The target was the allophycocyanin alpha-B chain, a subunit of a bacterial light-harvesting protein. The design began as a helical minibinder of 87 residues.

Target sequence: MSLITELILNADSEARYPAPKEIRIFQDFLKTGERRIRIAKTLAENEQRIVQNGSARFWERCPNTPSNSGNERKTASCQRDQGWYVRLIAYSILAGSERPLEEIGTFGIKEMYNNLEIPIRNIAECMRCLKEEAMSLMSEEDGAEVAPYFDLIINSLS

Starting binder: SRRKRARKILRAAIRILKRLARDDPELQEKLEEAENDDDEELEEAAEIVEEVIEQLRSSGAMGPAHPLFDMLDDLVEILRRILDSDD

Computed backbone of the complex, before any changes:
């Protein structure tokens, strides 16, 4: 759900037009459009690099994690999930809303990984490694825009 | 116990599936039935969960949620191994 859809649904729930504050949020959203597209494009074009370098950094910090056990299926599943989260963050940046990440990526995921017997602490560290790699590919300003979305995932695993 | 662990896995899968199927009252009702099954009916609950996963995946409307179905498949695979080993 994008920021614009959220604004419309909020106003409609009260049978009204958007308030001046809501119009200002929409105007700010339009002003950031080129930056949001730039960030999402950087993530999309570099997803595989972010996952590969992020995994290498992760395995240095957590050498005994299941994705570094020599089991090709566990490695592939872990990197699939890493790429998925990078893509969900790109969607959230484009949408101007954390909803794509919350509705799909963080709801119930801690319980799912616990039941898959994957250490939650390791998943959180993996996400920190992905965050570091993604931010290394962009300006400090663009990185500051991305960081809260990675932190949302990391905090949901605490 | 193995049955207790199977129940936890089932509940974790159902929570996610209820979110994915929130606009489908028939799937919501099936998931409620599976969630409320007792330990003697866990195999039936697992079948319901597998059916819901298949119906949602085949609907073709799940774009960004698509990898989540692979994770749910993995969870159900563990569930099935627990249930089979109790026999």
């Amino acid at each position: 759900m994008s920021l614009i859809t959220e604004l419309i649904l909020n106003a409609d729930s009260e049978a009204r037009y958007p308030a001046p504050k809501e119009i200002r949020i929409f105007q700010d959203f339009l002003k950031t459009g080129e930056r949001r597209i730039r960030i999402a494009k950087t993530l999309a074009e570099n997803e595989q690099r972010i996952v590969q370098n992020g995994s290498a950094r992760f395995w240095e910090r957590c050498p005994n994690t299941p994705s570094n056990s020599g089991n090709e299926r566990k490695t592939a599943s872990c990197q699939r999930d890493q790429g998925w989260y990078v893509r969900l963050i790109a969607y959230s940046i484009l949408a101007g809303s954390e909803r794509p990440l919350e509705e799909i990526g963080t709801f119930g995921i801690k319980e799912m990984y616990n039941n898959l017997e994957i250490p939650i602490r390791n998943i959180a560290e993996c996400m920190r490694c992905l965050k570091e790699e993604a931010m290394s590919l962009m300006s400090e300003e663009d990185g500051a825009e991305v960081a809260p979305y990675f932190d949302l995932i990391i905090n949901s695993l605490s | 116990s193995r049955r207790k662990r199977a129940r936890k896995i089932l509940r974790a899968a159902i929570r996610i599936l209820k979110r994915l199927a929130r606009d489908d009252p028939e799937l919501q009702e099936k998931l409620e039935e599976a969630e409320n099954d007792d330990d003697e009916e866990l195999e039936e609950a697992a079948e319901i969960v597998e059916e819901v996963i298949e119906q949602l995946r085949s609907s073709g409307a799940m774009g960004p949620a698509h990898p989540l179905f692979d994770m749910l498949d993995d969870l159900v695979e563990i569930l099935r191994r627990i249930l089979d080993s109790d026999d």

The site was largely helical. Its nonpolar surface included target W84, Y91, I104, F107, M112 and L116, accompanied by the basic R73 and R80 and the acidic D81, E103, E111 and E117. The binder met it mainly through helices 1 and 4.

All structures and binding effects were computed, and none was measured. Each step changed the best design so far, called the template.

## Step 1: D70N

Binder D70, in helix 4, only grazed target R80. Variant D70N had lower predicted affinity than the template. N70 formed a hydrogen bond to R80, while binder L68 and M71 lost contact with target W84 and M71 reached target I109. The hydrogen bond probably did not repay the lost charge attraction and packing.

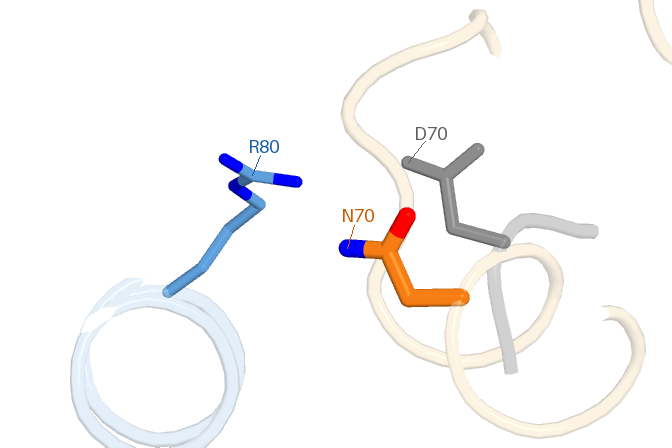
Binder change D70N is shown near target R80, with the old side chain gray, the new one orange and target residues blue. Each close-up shows one of several predicted models, with close polar atoms joined by dashes; the discussion ignores those that don't recur across predictions.

## Step 2: M71S

Binder M71, in helix 4, lay against target D81, W84 and M112. With M71S in place, the binder was expected to bind less well. Serine retained only M112, and binder L72 lost its own contact with that residue. The short side chain was probably unable to fill the space.

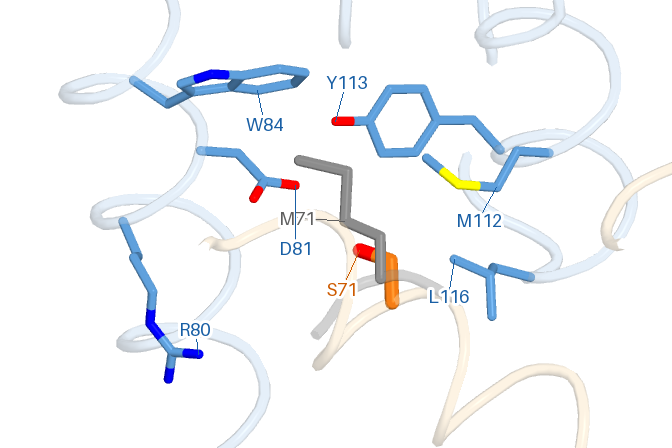
M71S is shown with target R80, D81, W84, M112, Y113 and L116.

## Step 3: R19L

Binder R19, in helix 1, formed a salt bridge with target E103 and rested on F107. Taken on its own, R19L appeared to disfavor modelled binding. No reliable bound arrangement emerged, so new contacts could not be assigned. Leucine cannot pair with glutamate, which may explain the decline.

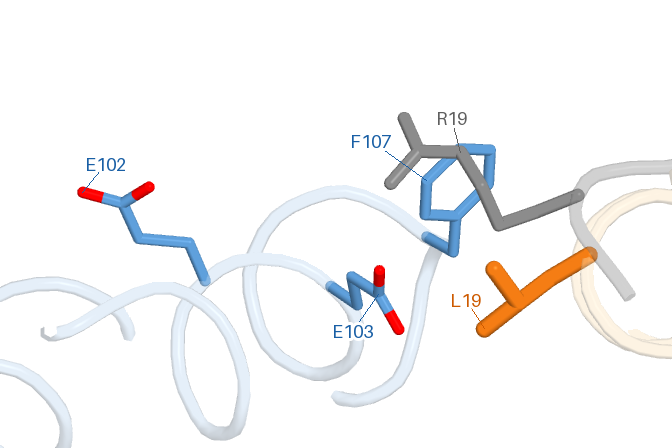
R19L is shown with target E102, E103 and F107.

## Step 4: I9Y

Binder I9, in helix 1, leaned on target N115. Predicted affinity was lower for variant I9Y than for the template. The binder could not be placed on the target with confidence. Tyrosine may have been too bulky here, although no contacts were available to support this.

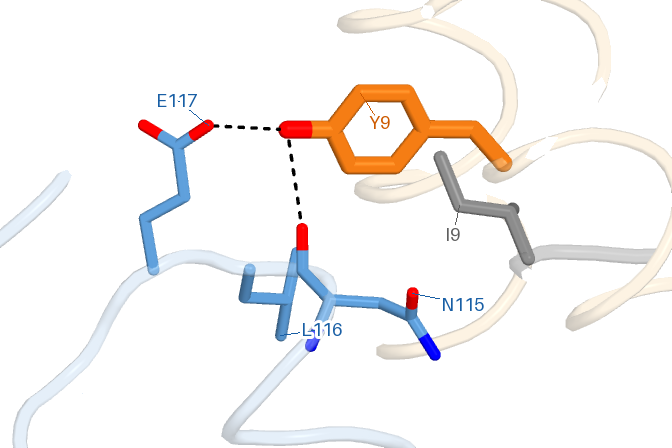
I9Y is shown with target N115, L116 and E117.

## Step 5: L72K

Binder L72, in helix 4, touched target M112. Carrying L72K, the binder was predicted to bind more weakly. Its position on the target again became uncertain. A charged amine was presumably ill suited to the nonpolar surroundings of the methionine.

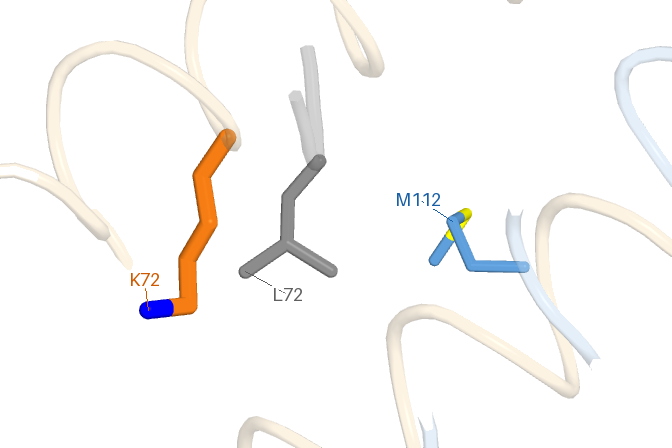
L72K is shown with target M112.

## Step 6: I16F

Binder I16, in helix 1, covered target G108 and M112. By itself, I16F appeared roughly neutral for computed binding. Phenylalanine kept both contacts, while binder L68 lost M112. Glycine's lack of a side chain probably left room for the ring, but the extra bulk brought no evident benefit.

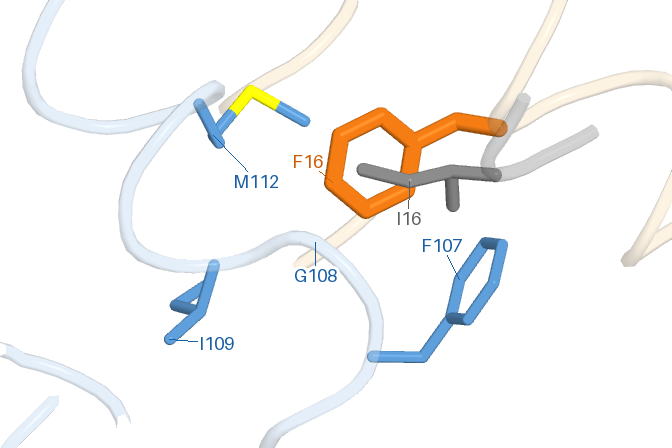
I16F is shown with target F107, G108, I109 and M112.

## Step 7: I9H

Binder I9, the helix 1 residue against target N115, was next replaced with histidine. Variant I9H was similar to the template in predicted affinity. H9 kept the packing and added a hydrogen bond to N115, but binder R5 lost its salt bridge with target E117. These effects may have cancelled, with histidine fitting where the larger tyrosine had not.

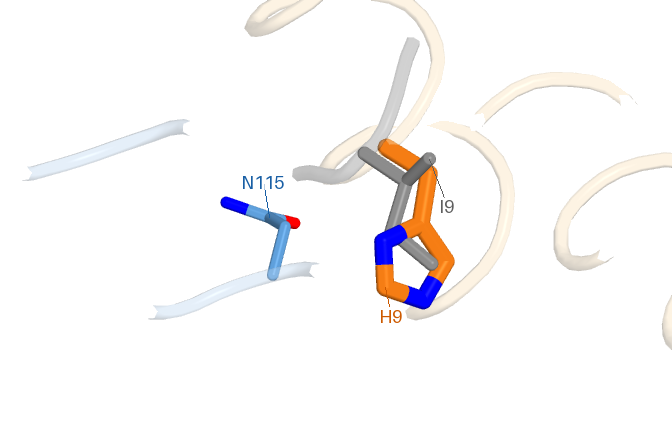
I9H is shown with target N115.

## Step 8: E77Q

Binder E77, in helix 4, formed a salt bridge with target R73. With E77Q in place, the binder was expected to bind about as well as before. Glutamine made no persistent target contact. The bridge therefore seemed to contribute little, as is common for charge pairs exposed to water.

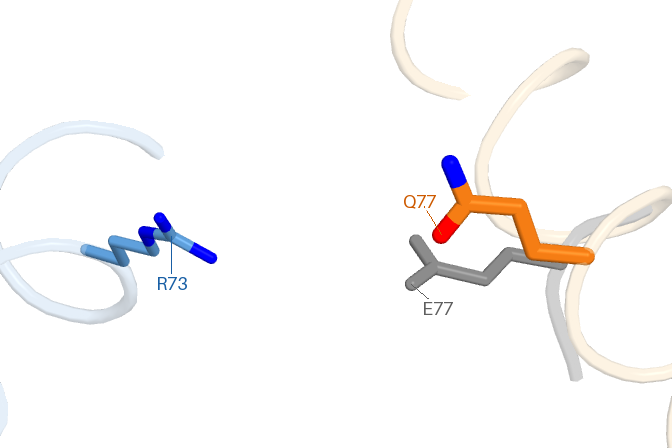
E77Q is shown with target R73.

## Step 9: P64H

Binder P64, near the start of helix 4, made a backbone hydrogen bond to target W84 and contacted Y91 and I104. Alone, P64H appeared to favor modelled binding, and it entered the template. Histidine preserved the hydrogen bond and the I104 contact but lost Y91. The contacts did not explain the gain.

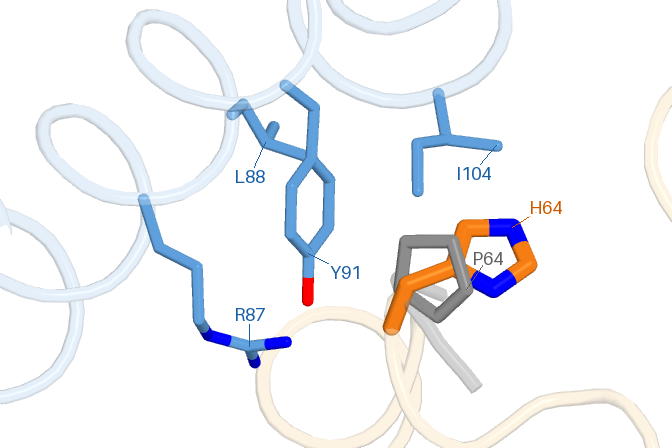
P64H is shown with target R87, L88, Y91 and I104.

## Step 10: D74E

Binder D74, in helix 4, was paired with target R73. Variant D74E had higher predicted affinity than the template and replaced it. E74 exchanged that salt bridge for one with target R80 and added a hydrogen bond to target S77. The extra methylene probably let the carboxylate reach both partners.

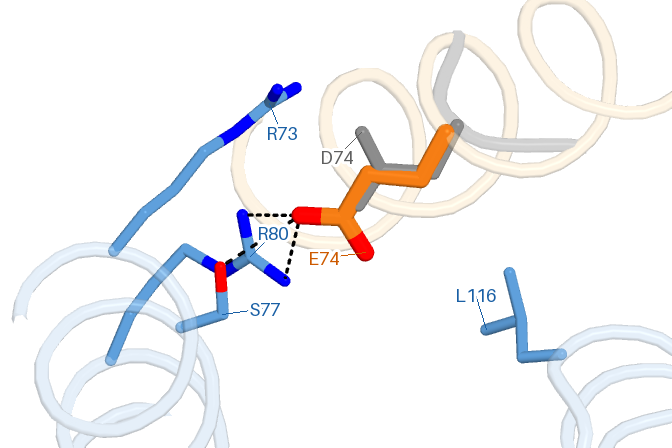
D74E is shown with target R73, S77, R80 and L116.

## Step 11: I16V/E74D/I78F

Binder I16, in helix 1, covered target G108 and M112. In helix 4, E74 engaged target S77 and R80, and I78 touched target L116. With I16V/E74D/I78F in place, the binder was predicted to bind far worse. V16 kept its contacts, D74 held R80 but lost S77, and F78 touched target L116 and E117. Binder P67 also lost contact with R80. Undoing step 10 probably contributed, but the decline could not be apportioned among the three changes.

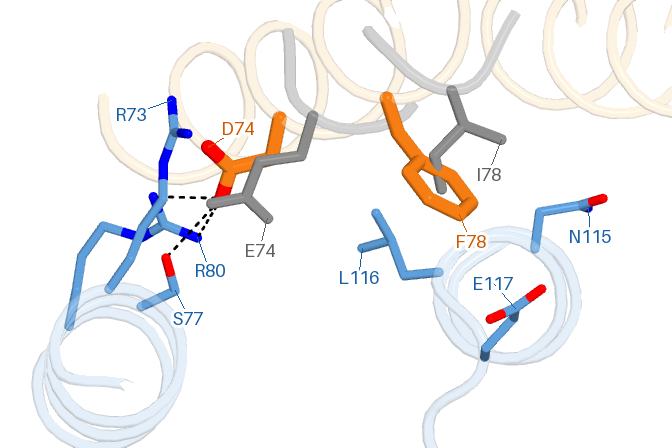
E74D and I78F are shown with target R73, S77, R80, N115, L116 and E117.

## Step 12: R15K

Binder R15, in helix 1, lay on target F107 and formed a salt bridge with E111. In isolation, R15K appeared to leave computed binding about the same, and it was not retained at this step. Lysine reproduced both interactions, suggesting that either long, positively charged side chain could serve.

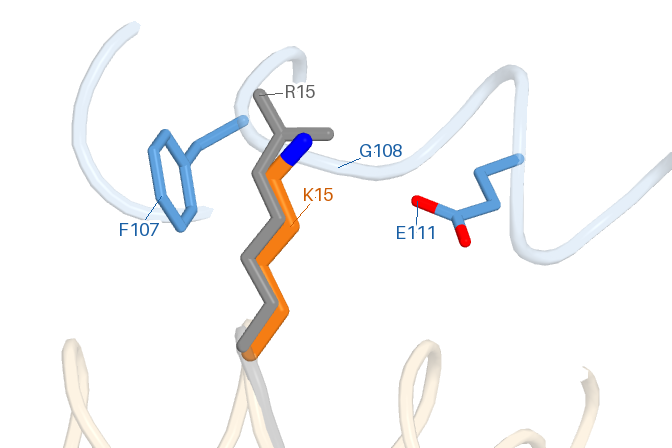
R15K is shown with target F107, G108 and E111.

## Step 13: R15L/I16V/L68I

In helix 1, binder R15 engaged target F107 and E111, and I16 covered G108 and M112. Binder L68, in helix 4, contacted target W84 and M112. Variant R15L/I16V/L68I fell below the template in predicted affinity. L15 kept F107 but lost the salt bridge, and V16 kept its contacts. I68 touched target W84 and I104 but no longer M112, which binder M71 also lost. The missing charge and reduced cover of M112 were both plausible causes, and neither was isolated.

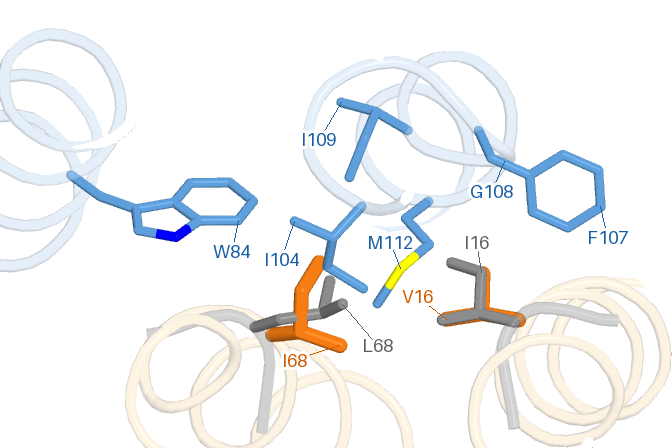
L68I and I16V are shown with target W84, I104, F107, G108, I109 and M112.

## Step 14: E74T

Binder E74, in helix 4, made its hydrogen bond to target S77 and its salt bridge with R80. With E74T in place, weaker binding was expected. Threonine lost both and touched target L116 instead. Together with step 10, this suggested that the position benefited from both length and negative charge.

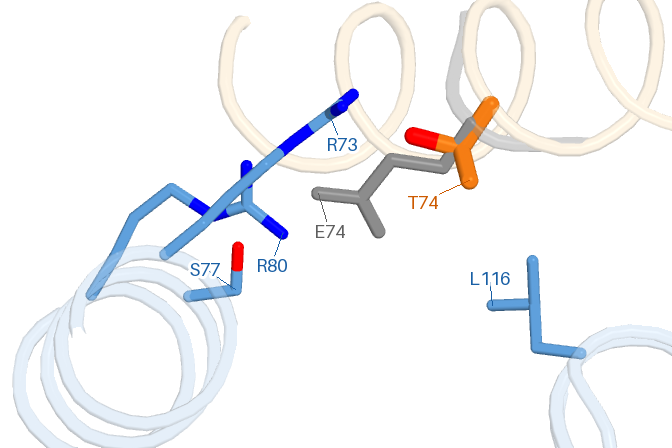
E74T is shown with target R73, S77, R80 and L116.

## Step 15: K8I

Binder K8, in helix 1, only brushed target E111 and N115. On its own, K8I appeared to have little effect on modelled binding. Isoleucine remained just as marginal, so the position probably lay too far toward the edge to matter much.

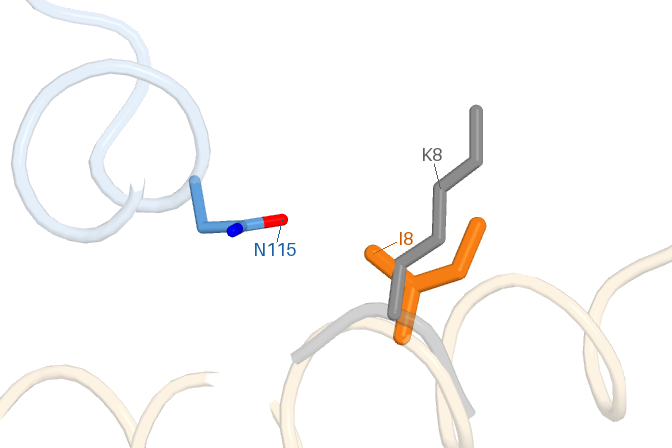
K8I is shown with target N115.

## Step 16: R15K/H66I/M71R

Binder R15, in helix 1, engaged target F107 and E111. In helix 4, H66 had no lasting target contact, while M71 lay against target D81, W84, M112 and Y113. Variant R15K/H66I/M71R exceeded the template in predicted affinity and replaced it.

K15 kept both interactions, and I66 remained clear of the target. R71 formed a salt bridge with D81 and contacted target S77, D81, M112 and L116, although it came near the like charge of R80. Binder R19 regained its bridge to target E103, and L72 lost M112. Because R15K alone had been neutral, M71R was the likeliest source of the gain, but it was not separated from H66I.

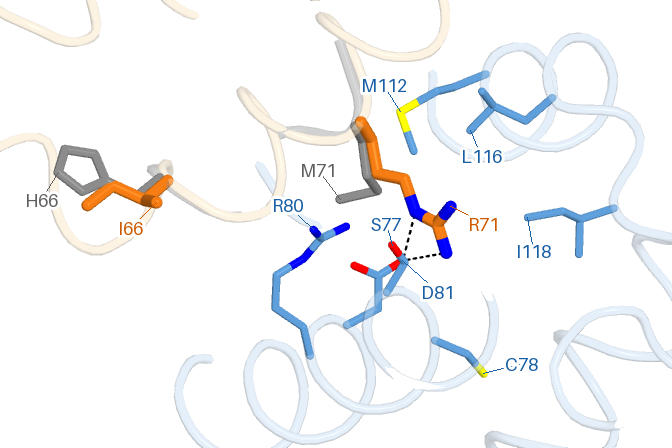
M71R and H66I are shown with target S77, C78, R80, D81, M112, L116 and I118.

## Final design and target preferences

The best design carried R15K/P64H/H66I/M71R/D74E. It was predicted to bind far better than the starting binder, with a confidently modelled interface.

Final binder: SRRKRARKILRAAIKILKRLARDDPELQEKLEEAENDDDEELEEAAEIVEEVIEQLRSSGAMGHAIPLFDRLDELVEILRRILDSDD

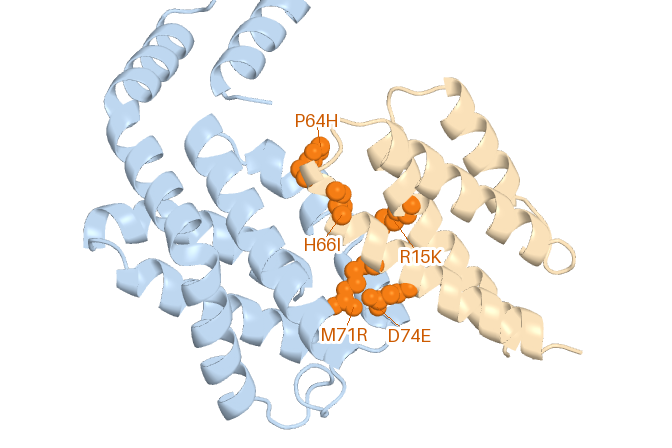
The final complex is shown with the target pale blue, the binder pale orange and side chains that differ from the start as orange spheres.

The predictions favored nonpolar cover of target W84, I104, M112 and L116, flanked by matched charges. On binder helix 1, this meant arginine at 19 for target E103, arginine or lysine at 15 for E111, and isoleucine or phenylalanine at 16 over G108. On helix 4, they favored histidine over proline at 64, an acid at 70 near target R80, and glutamate at 74 for target S77 and R80. Position 71 seemed to need a long side chain, with arginine able to pair with target D81. Leucines remained at 68 and 72, while L75 and I78 covered target L116. Binder positions 8 and 77 tolerated the changes tried.

The predictions argued against removing the charge at binder positions 19, 70 or 74, shortening 71 to serine, and placing lysine at 72 or tyrosine at 9. I16V, I78F, R15L and L68I occurred only in disfavored combinations, so their individual effects remained unresolved.